Substitutions in a minibinder against Activator of Hsp90 ATPase homologue 1/2-like C-terminal domain-containing protein

The target is a bacterial Activator of Hsp90 ATPase homologue 1/2-like C-terminal domain-containing protein.

Target sequence: MTERSVVHSTFVIERLYPAAPSKVFFALSNPDAKRHWFTDPGNPMPSRYELDFRVGGKEINAGGPKDGPIHVYTATYWDIVPDQRIVYSYDMLFGDIRISVSLATIELFAEDKSTRLVLTEQGAFLDGHDTSGTREHGTGVLLDLLGKFLRIET

Starting binder: GVSLEEAIEAGLEYLKEYGVRIMFWPPLVAYLMKNRPEKKEELKIFEEWAEENPDELQKRYEEVLAR

Predicted structure:
Amino acid sequence: MTERSVVHSTFVIERLYPAAPSKVFFALSNPDAKRHWFTDPGNPMPSRYELDFRVGGKEINAGGPKDGPIHVYTATYWDIVPDQRIVYSYDMLFGDIRISVSLATIELFAEDKSTRLVLTEQGAFLDGHDTSGTREHGTGVLLDLLGKFLRIET
Amino acid sequence: GVSLEEAIEAGLEYLKEYGVRIMFWPPLVAYLMKNRPEKKEELKIFEEWAEENPDELQKRYEEVLAR
Repeated sequence: MTERSVVHSTFVIERLYPAAPSKVFFALSNPDAKRHWFTDPGNPMPSRYELDFRVGGKEINAGGPKDGPIHVYTATYWDIVPDQRIVYSYDMLFGDIRISVSLATIELFAEDKSTRLVLTEQGAFLDGHDTSGTREHGTGVLLDLLGKFLRIET
Repeated sequence: GVSLEEAIEAGLEYLKEYGVRIMFWPPLVAYLMKNRPEKKEELKIFEEWAEENPDELQKRYEEVLAR
């Protein structure tokens, strides 16, 4: 029998990017820019990426093998302050199983010619399918990819 | 009997085979234990190692993907 559970947690990740807040915000808000770092364009597996960046807009990032389980990230945007703040919620599916639901906040702070990004995420991790520690590590990898993208675009 | 290194390599190859980002390793392991029950002991060894060694897991997976 599958044992039901929910584990709640919060994590915070900070990064310093050598780009102005408007450049970082563009990388977070423009569909063509975001797909370069938020997805894996070098991965030959089928993928789907869509971003409607507005309050009430949706974001979908789906991938995985053609005949195997697929993973689907689906987000809704709730609050947007240009160049400063983005608040969104998202869930994660693996196959037909919802593994988590999260609320995430990204804040951008100008520091000279750089930007300090602070991501705060509060998650509900369902039925032991994933953990906050694993999610935090994977999210950090994505934010490092954002950093690589920003260095290339400048 | 499966050694630790054999279990690590097998788990990383499954991640590559299924084309998953590293952040999806826990649900992939759960999926594989259900769908490949003969590999359950091997996958448990991988799971325990991966939980305790996230930075090494990331490094090793990048090496596997580069092969």

All structures and binding outcomes here are computed predictions, and none has been measured experimentally.

Step 1. P27D, in the binder's second helix, is predicted to weaken binding. It trades a nonpolar ring for a negative charge, but neither version settles reliably on the target, so contacts cannot explain the drop. The starting design remains the reference, the best design so far, on which each step is made.

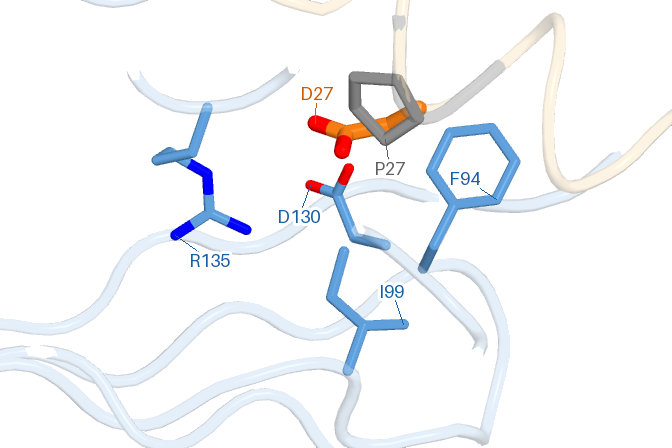
P27D near target F94, I99, D130 and R135, with the old binder laid onto the new pose; the old side chain is gray, the new one orange and target residues blue. Each close-up shows one of several predicted models, with close polar atoms joined by dashes; the text goes by what most predictions agree on, which may be fewer bonds.

Step 2. R21Q and M23E, both in the loop before helix 2, are together computed to be unfavorable. The loop loses a positive charge and gains a negative one in place of a hydrophobic side chain. With the pose still uncertain, neither substitution can be singled out, and both are dropped.

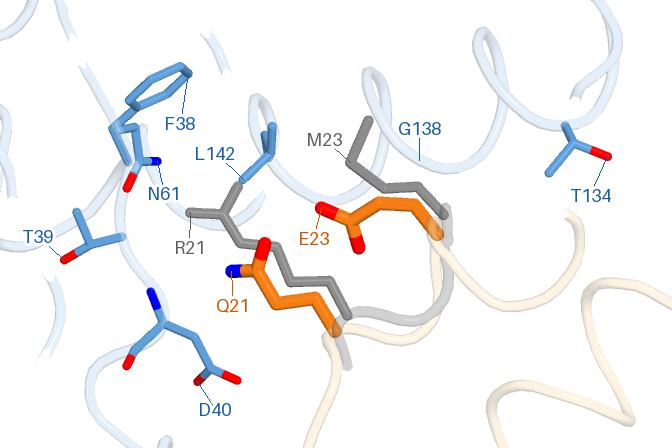
R21Q and M23E with target F38, T39, D40, T134, G138 and L142.

Step 3. S3T near the N-terminus and W25M in helix 2 leave predicted binding about the same. Adding a methyl group at one site and replacing a bulky aromatic at the other yields no dependable placement. The reference stays.

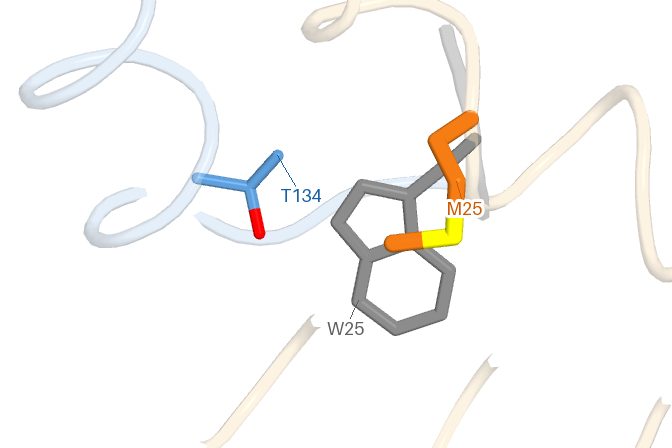
W25M beside target T134.

Step 4. F24N in the loop and P26L in helix 2 are computed to be roughly neutral, and are not kept. The binder still lacks a defined interface, so this says little about what either position tolerates once docked.

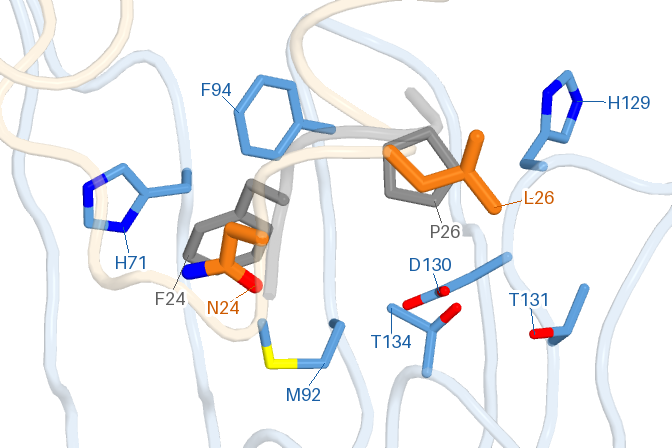
F24N and P26L with target H71, M92, F94, D130, T131 and T134.

Step 5. R21G is predicted to strengthen binding and becomes the reference. A credible pose now appears, with the backbone of binder G21 hydrogen bonding to target D40. Glycine has no side chain and can adopt backbone angles that other residues avoid, which plausibly lets the loop approach the target closely.

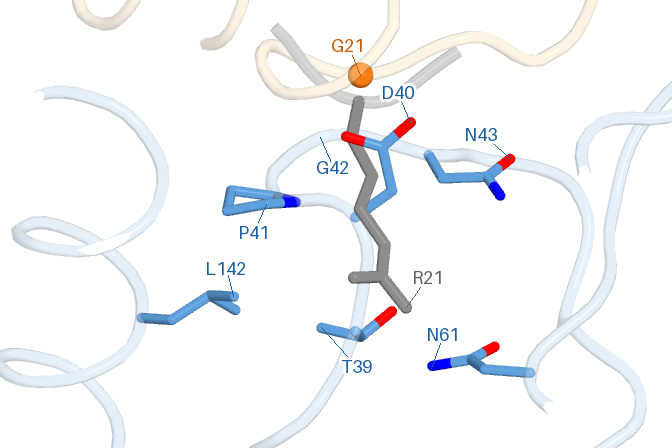
R21G with target T39, D40, P41, G42 and N43.

Step 6. For Y31V, in helix 2, the computed effect is unfavorable. The tyrosine rests against target P69 and F94, two rings that suit an aromatic partner, whereas with valine the pose becomes uncertain. Valine is probably too short to reach them, and it is also a poorer helix former. Y31 stays.

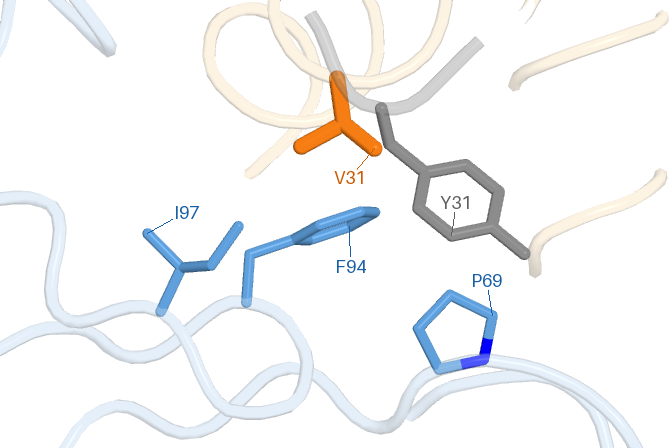
Y31V with target P69, F94 and I97.

Step 7. E17I in helix 1, combined with P27Y, is predicted to weaken binding greatly. In the reference, binder E17 only grazes target M45, while binder P27 nestles against the hydrophobic target residues F94 and I99. The variant has no reliable pose. Position 27 is the likelier cause, though this pair cannot establish that, and neither is kept.

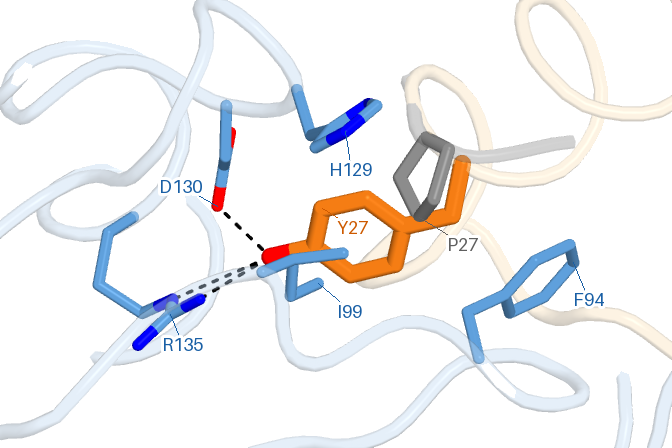
P27Y with target F94, I99, H129, D130 and R135.

Step 8. The loop substitutions I22N and F24Y are computed to be favorable, and both carry forward. Binder Y24 keeps the phenylalanine's packing against target H71, M92, F94 and I99 and adds a hydrogen bond to the backbone of target V72. Binder N22 makes only glancing contacts, giving up the isoleucine's backbone hydrogen bond to target D40 and its packing on V141. Elsewhere, binder M23 gains contact with target M92, and binder D55 hydrogen bonds to target H137. The tyrosine looks like the useful half, but it is not tested alone.

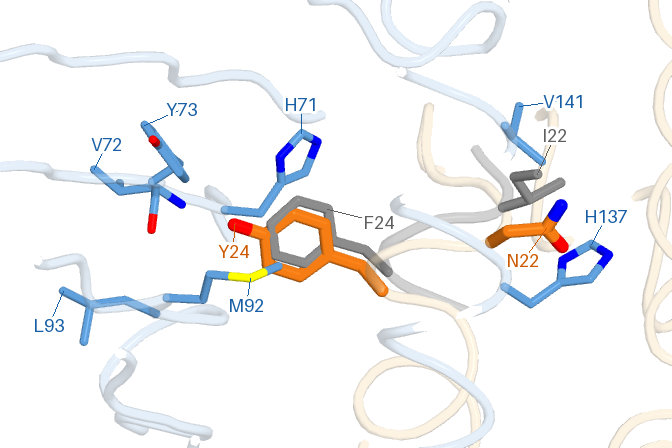
F24Y and I22N with target H71, V72, Y73, M92, H137 and V141.

Step 9. L28I, in helix 2, is computed to be strongly unfavorable. The leucine lies against target F94, and with isoleucine the binder no longer docks convincingly. Since the two are isomers, shape is the likely issue: branching next to the backbone may disturb either the helix or the fit against that ring. L28 is retained.

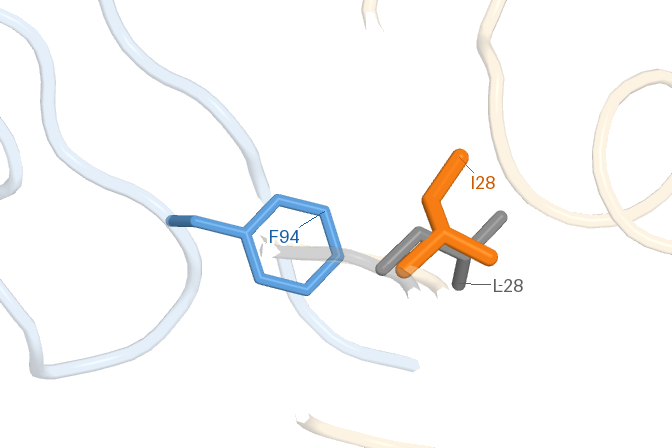
L28I beside target F94, with the variant laid onto the earlier design's pose.

Step 10. Y24G with P26K is predicted to weaken binding sharply. Glycine removes the ring that covers target H71, M92, F94 and I99, and lysine replaces a proline that touches target T134. No trustworthy pose remains. Uncovering that largely hydrophobic patch could be explanation enough, but the two effects are confounded here. The reference is unchanged.

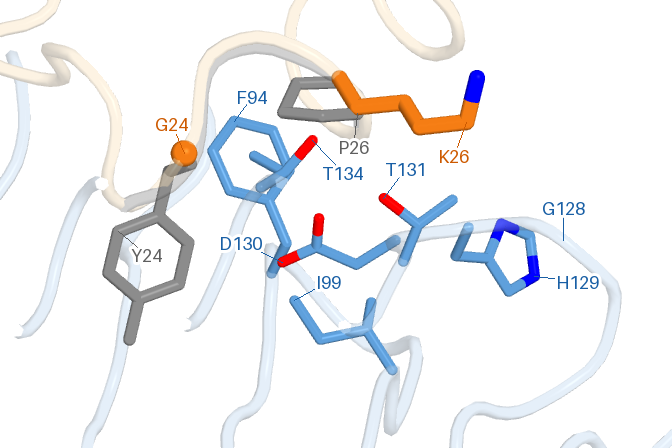
Y24G and P26K with target F94, I99, D130, T131 and T134.

Step 11. Predicted binding strengthens with N22L and M23F, which form the new reference. Where asparagine only brushed the surface, binder L22 packs against target P41 and V141 and restores the backbone hydrogen bond to D40. Binder F23 keeps the methionine's contacts with target M92, G138 and L142, extends to R135 and T139, and also bonds to D40 through its backbone. Binder Y61 now meets target G42 as well. The two hydrophobic side chains seem to fill the space beside the target helix and steady the loop, though their shares cannot be separated.

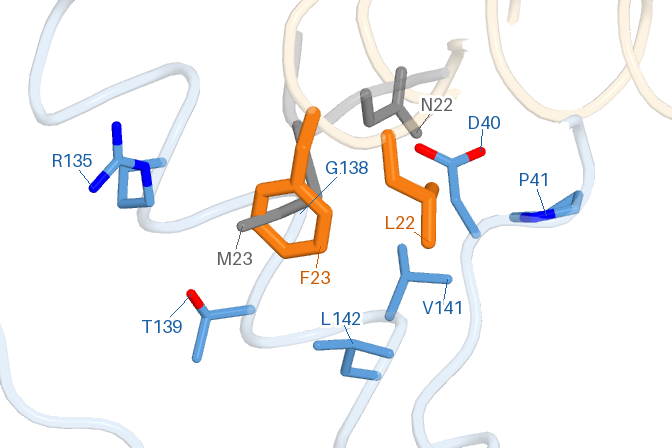
M23F and N22L with target D40, P41, R135, G138, T139, V141 and L142.

Step 12. L22H plus Y24G is computed to be highly unfavorable and is discarded. Binder H22 still touches target V141 but loses P41 and the hydrogen bond to D40, while G24 makes no lasting contact. The bond from binder F23 to target D40 and the contact of binder Y61 with target G42 also disappear. Binder V20 gains packing on target H71, evidently too little to compensate. Both variants carrying Y24G fare badly, which suggests the ring matters, although each has a second substitution.

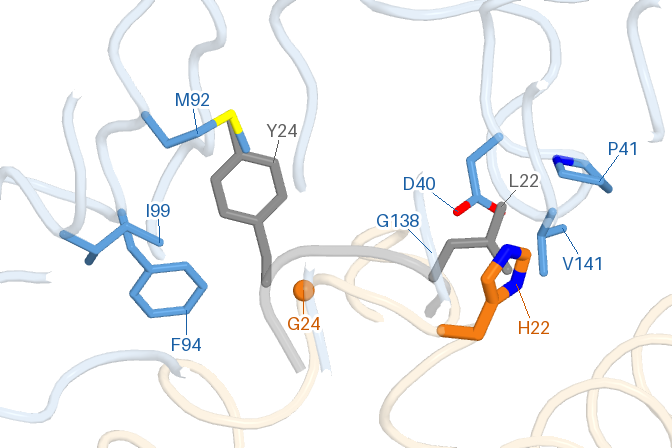
L22H and Y24G with target D40, P41, M92, F94, I99 and V141.

Step 13. A10L, in helix 1, is predicted to weaken binding substantially. Neither residue holds a contact with the target, yet binder Y18 comes away from target P65, and binder L22 from target P41. The effect appears indirect: a larger side chain may disturb the binder's own packing and shift the loop. A10 stays.

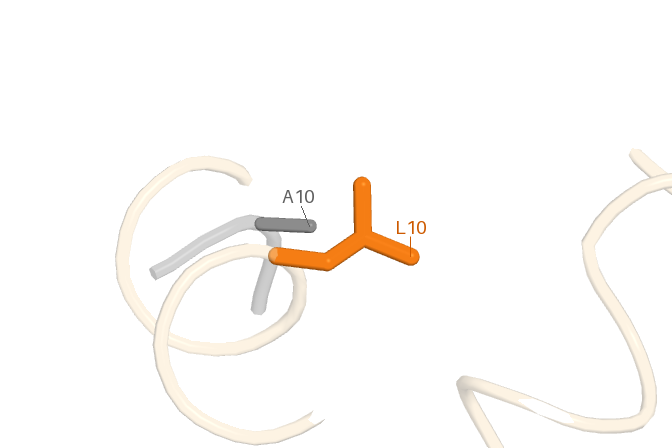
A10L, with no target residue close enough to be drawn.

Step 14. F23H is computed to be very unfavorable. The phenylalanine sits among target M92, L142 and the helix face formed by R135, G138 and T139, and with histidine the pose is no longer dependable. A smaller, polar ring probably pays too much to shed its water in this mostly nonpolar site. The reference keeps F23.

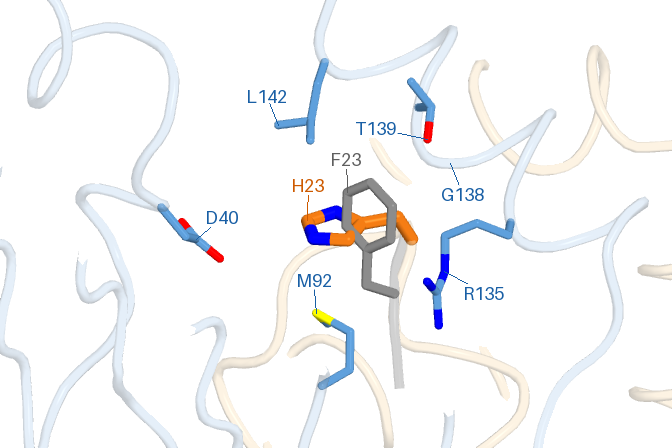
F23H with target D40, M92, R135, G138, T139 and L142.

Step 15. On its own, P27Y is predicted to weaken binding severely and is rejected. The proline's fit against target F94 and I99 gives way to an uncertain pose, so this substitution could also account for step 7. Tyrosine may be too bulky here, or the start of helix 2 may need proline's rigidity. The latter would also fit the result with aspartate in step 1.

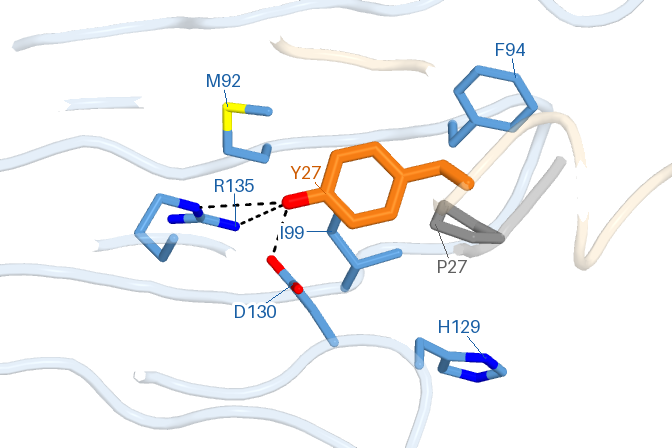
P27Y with target M92, F94, I99, H129, D130 and R135.

Step 16. P26K alone is computed to be favorable and joins the reference. The proline touched target T134, while the lysine reaches the target loop at D130 and T131. A positive charge near that aspartate may help, although the modelled contact is packing, with no salt bridge. The gain comes despite binder Y18 leaving target P65 and binder Y24 losing its hydrogen bond to target V72, so that bond seems dispensable. This result also points to Y24G as the problem in step 10.

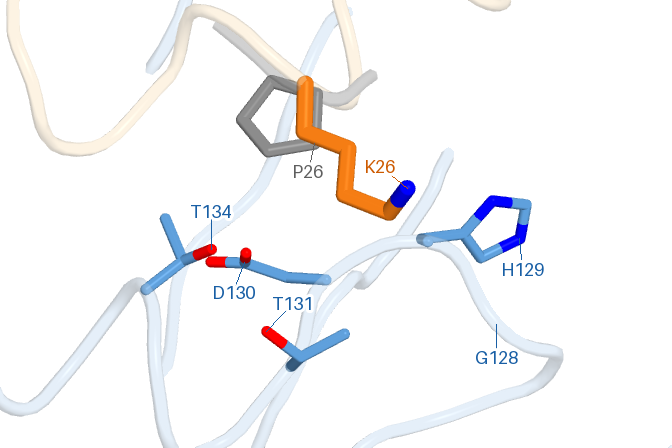
P26K with target G128, H129, D130, T131 and T134.

Step 17. G21T is predicted to weaken binding by a wide margin and is not kept. Threonine merely skims target P41, and the glycine's hydrogen bond to D40 is gone. Neighboring binder L22 loses its own bond to target D40, along with its backbone pairing and packing with P41. A branched side chain at position 21 apparently keeps this stretch of backbone from lying against the target loop.

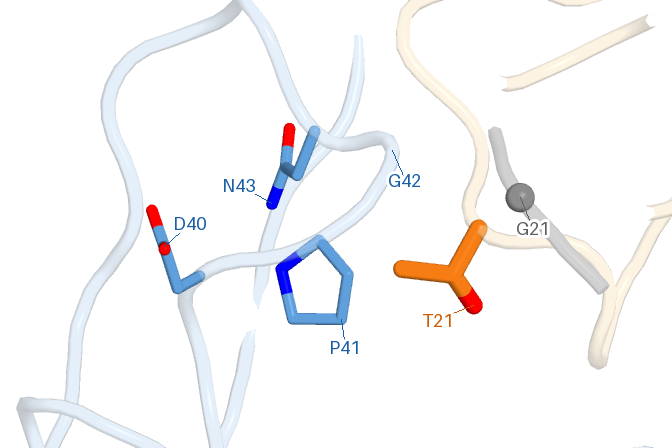
G21T with target D40, P41, G42 and N43.

Step 18. The loop pair V20A and G21P is computed to be unfavorable. Position 20 touches the target only lightly with either residue. Binder P21 packs against target D40 and H71, but proline has no backbone NH to donate, and the hydrogen bond to D40 is lost. Binder L22 gives up the same contacts as in step 17, which suggests position 21 is responsible, though V20A is not tested separately. Neither is adopted.

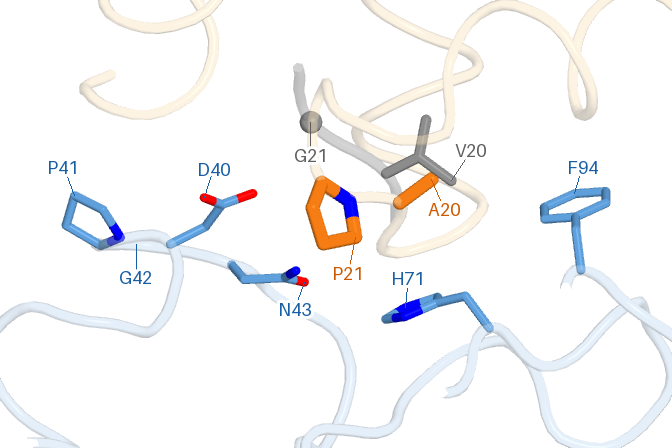
V20A and G21P with target D40, P41, G42, N43, H71 and F94.

The best design overall is the reference from step 16, carrying R21G, I22L, M23F, F24Y and P26K relative to the start. It is predicted to bind far more strongly than the starting design, with a confidently modelled interface.

Final binder: GVSLEEAIEAGLEYLKEYGVGLFYWKPLVAYLMKNRPEKKEELKIFEEWAEENPDELQKRYEEVLAR

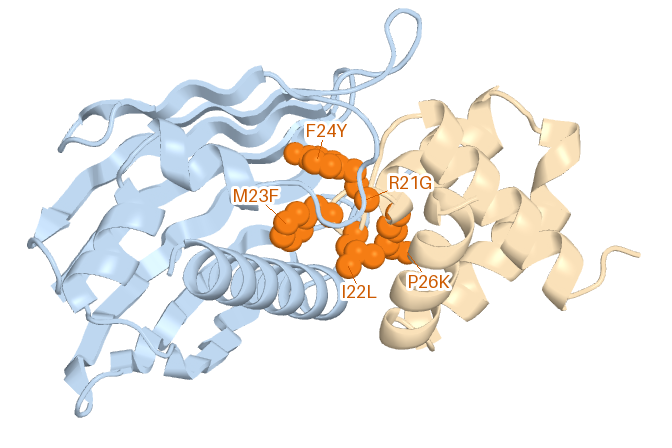
The final complex, with the target pale blue, the binder pale orange and side chains that differ from the start as orange spheres.

Against this target, the predictions favor a binder loop that lies close enough to hydrogen bond through its backbone, with binder positions 21 to 23 all engaging target D40. That goes with glycine at 21, leucine at 22 against target P41 and V141, and phenylalanine at 23 between target M92 and the helix spanning R135 to L142. An aromatic ring at binder position 24 covers target H71, M92, F94 and I99.

In binder helix 2, the predictions favor P27, L28 and Y31 gathered around target F94, with K26 reaching target D130 and T131. Binder helix 4 adds contacts, including D55 with target H137 and Q58 with target V141, but its positions are untested. They disfavor the side chains tried at binder position 21, a polar residue at 23, loss of the ring at 24, aspartate or tyrosine at 27, isoleucine at 28, valine at 31, and extra bulk at 10, even though that position makes no steady contact with the target.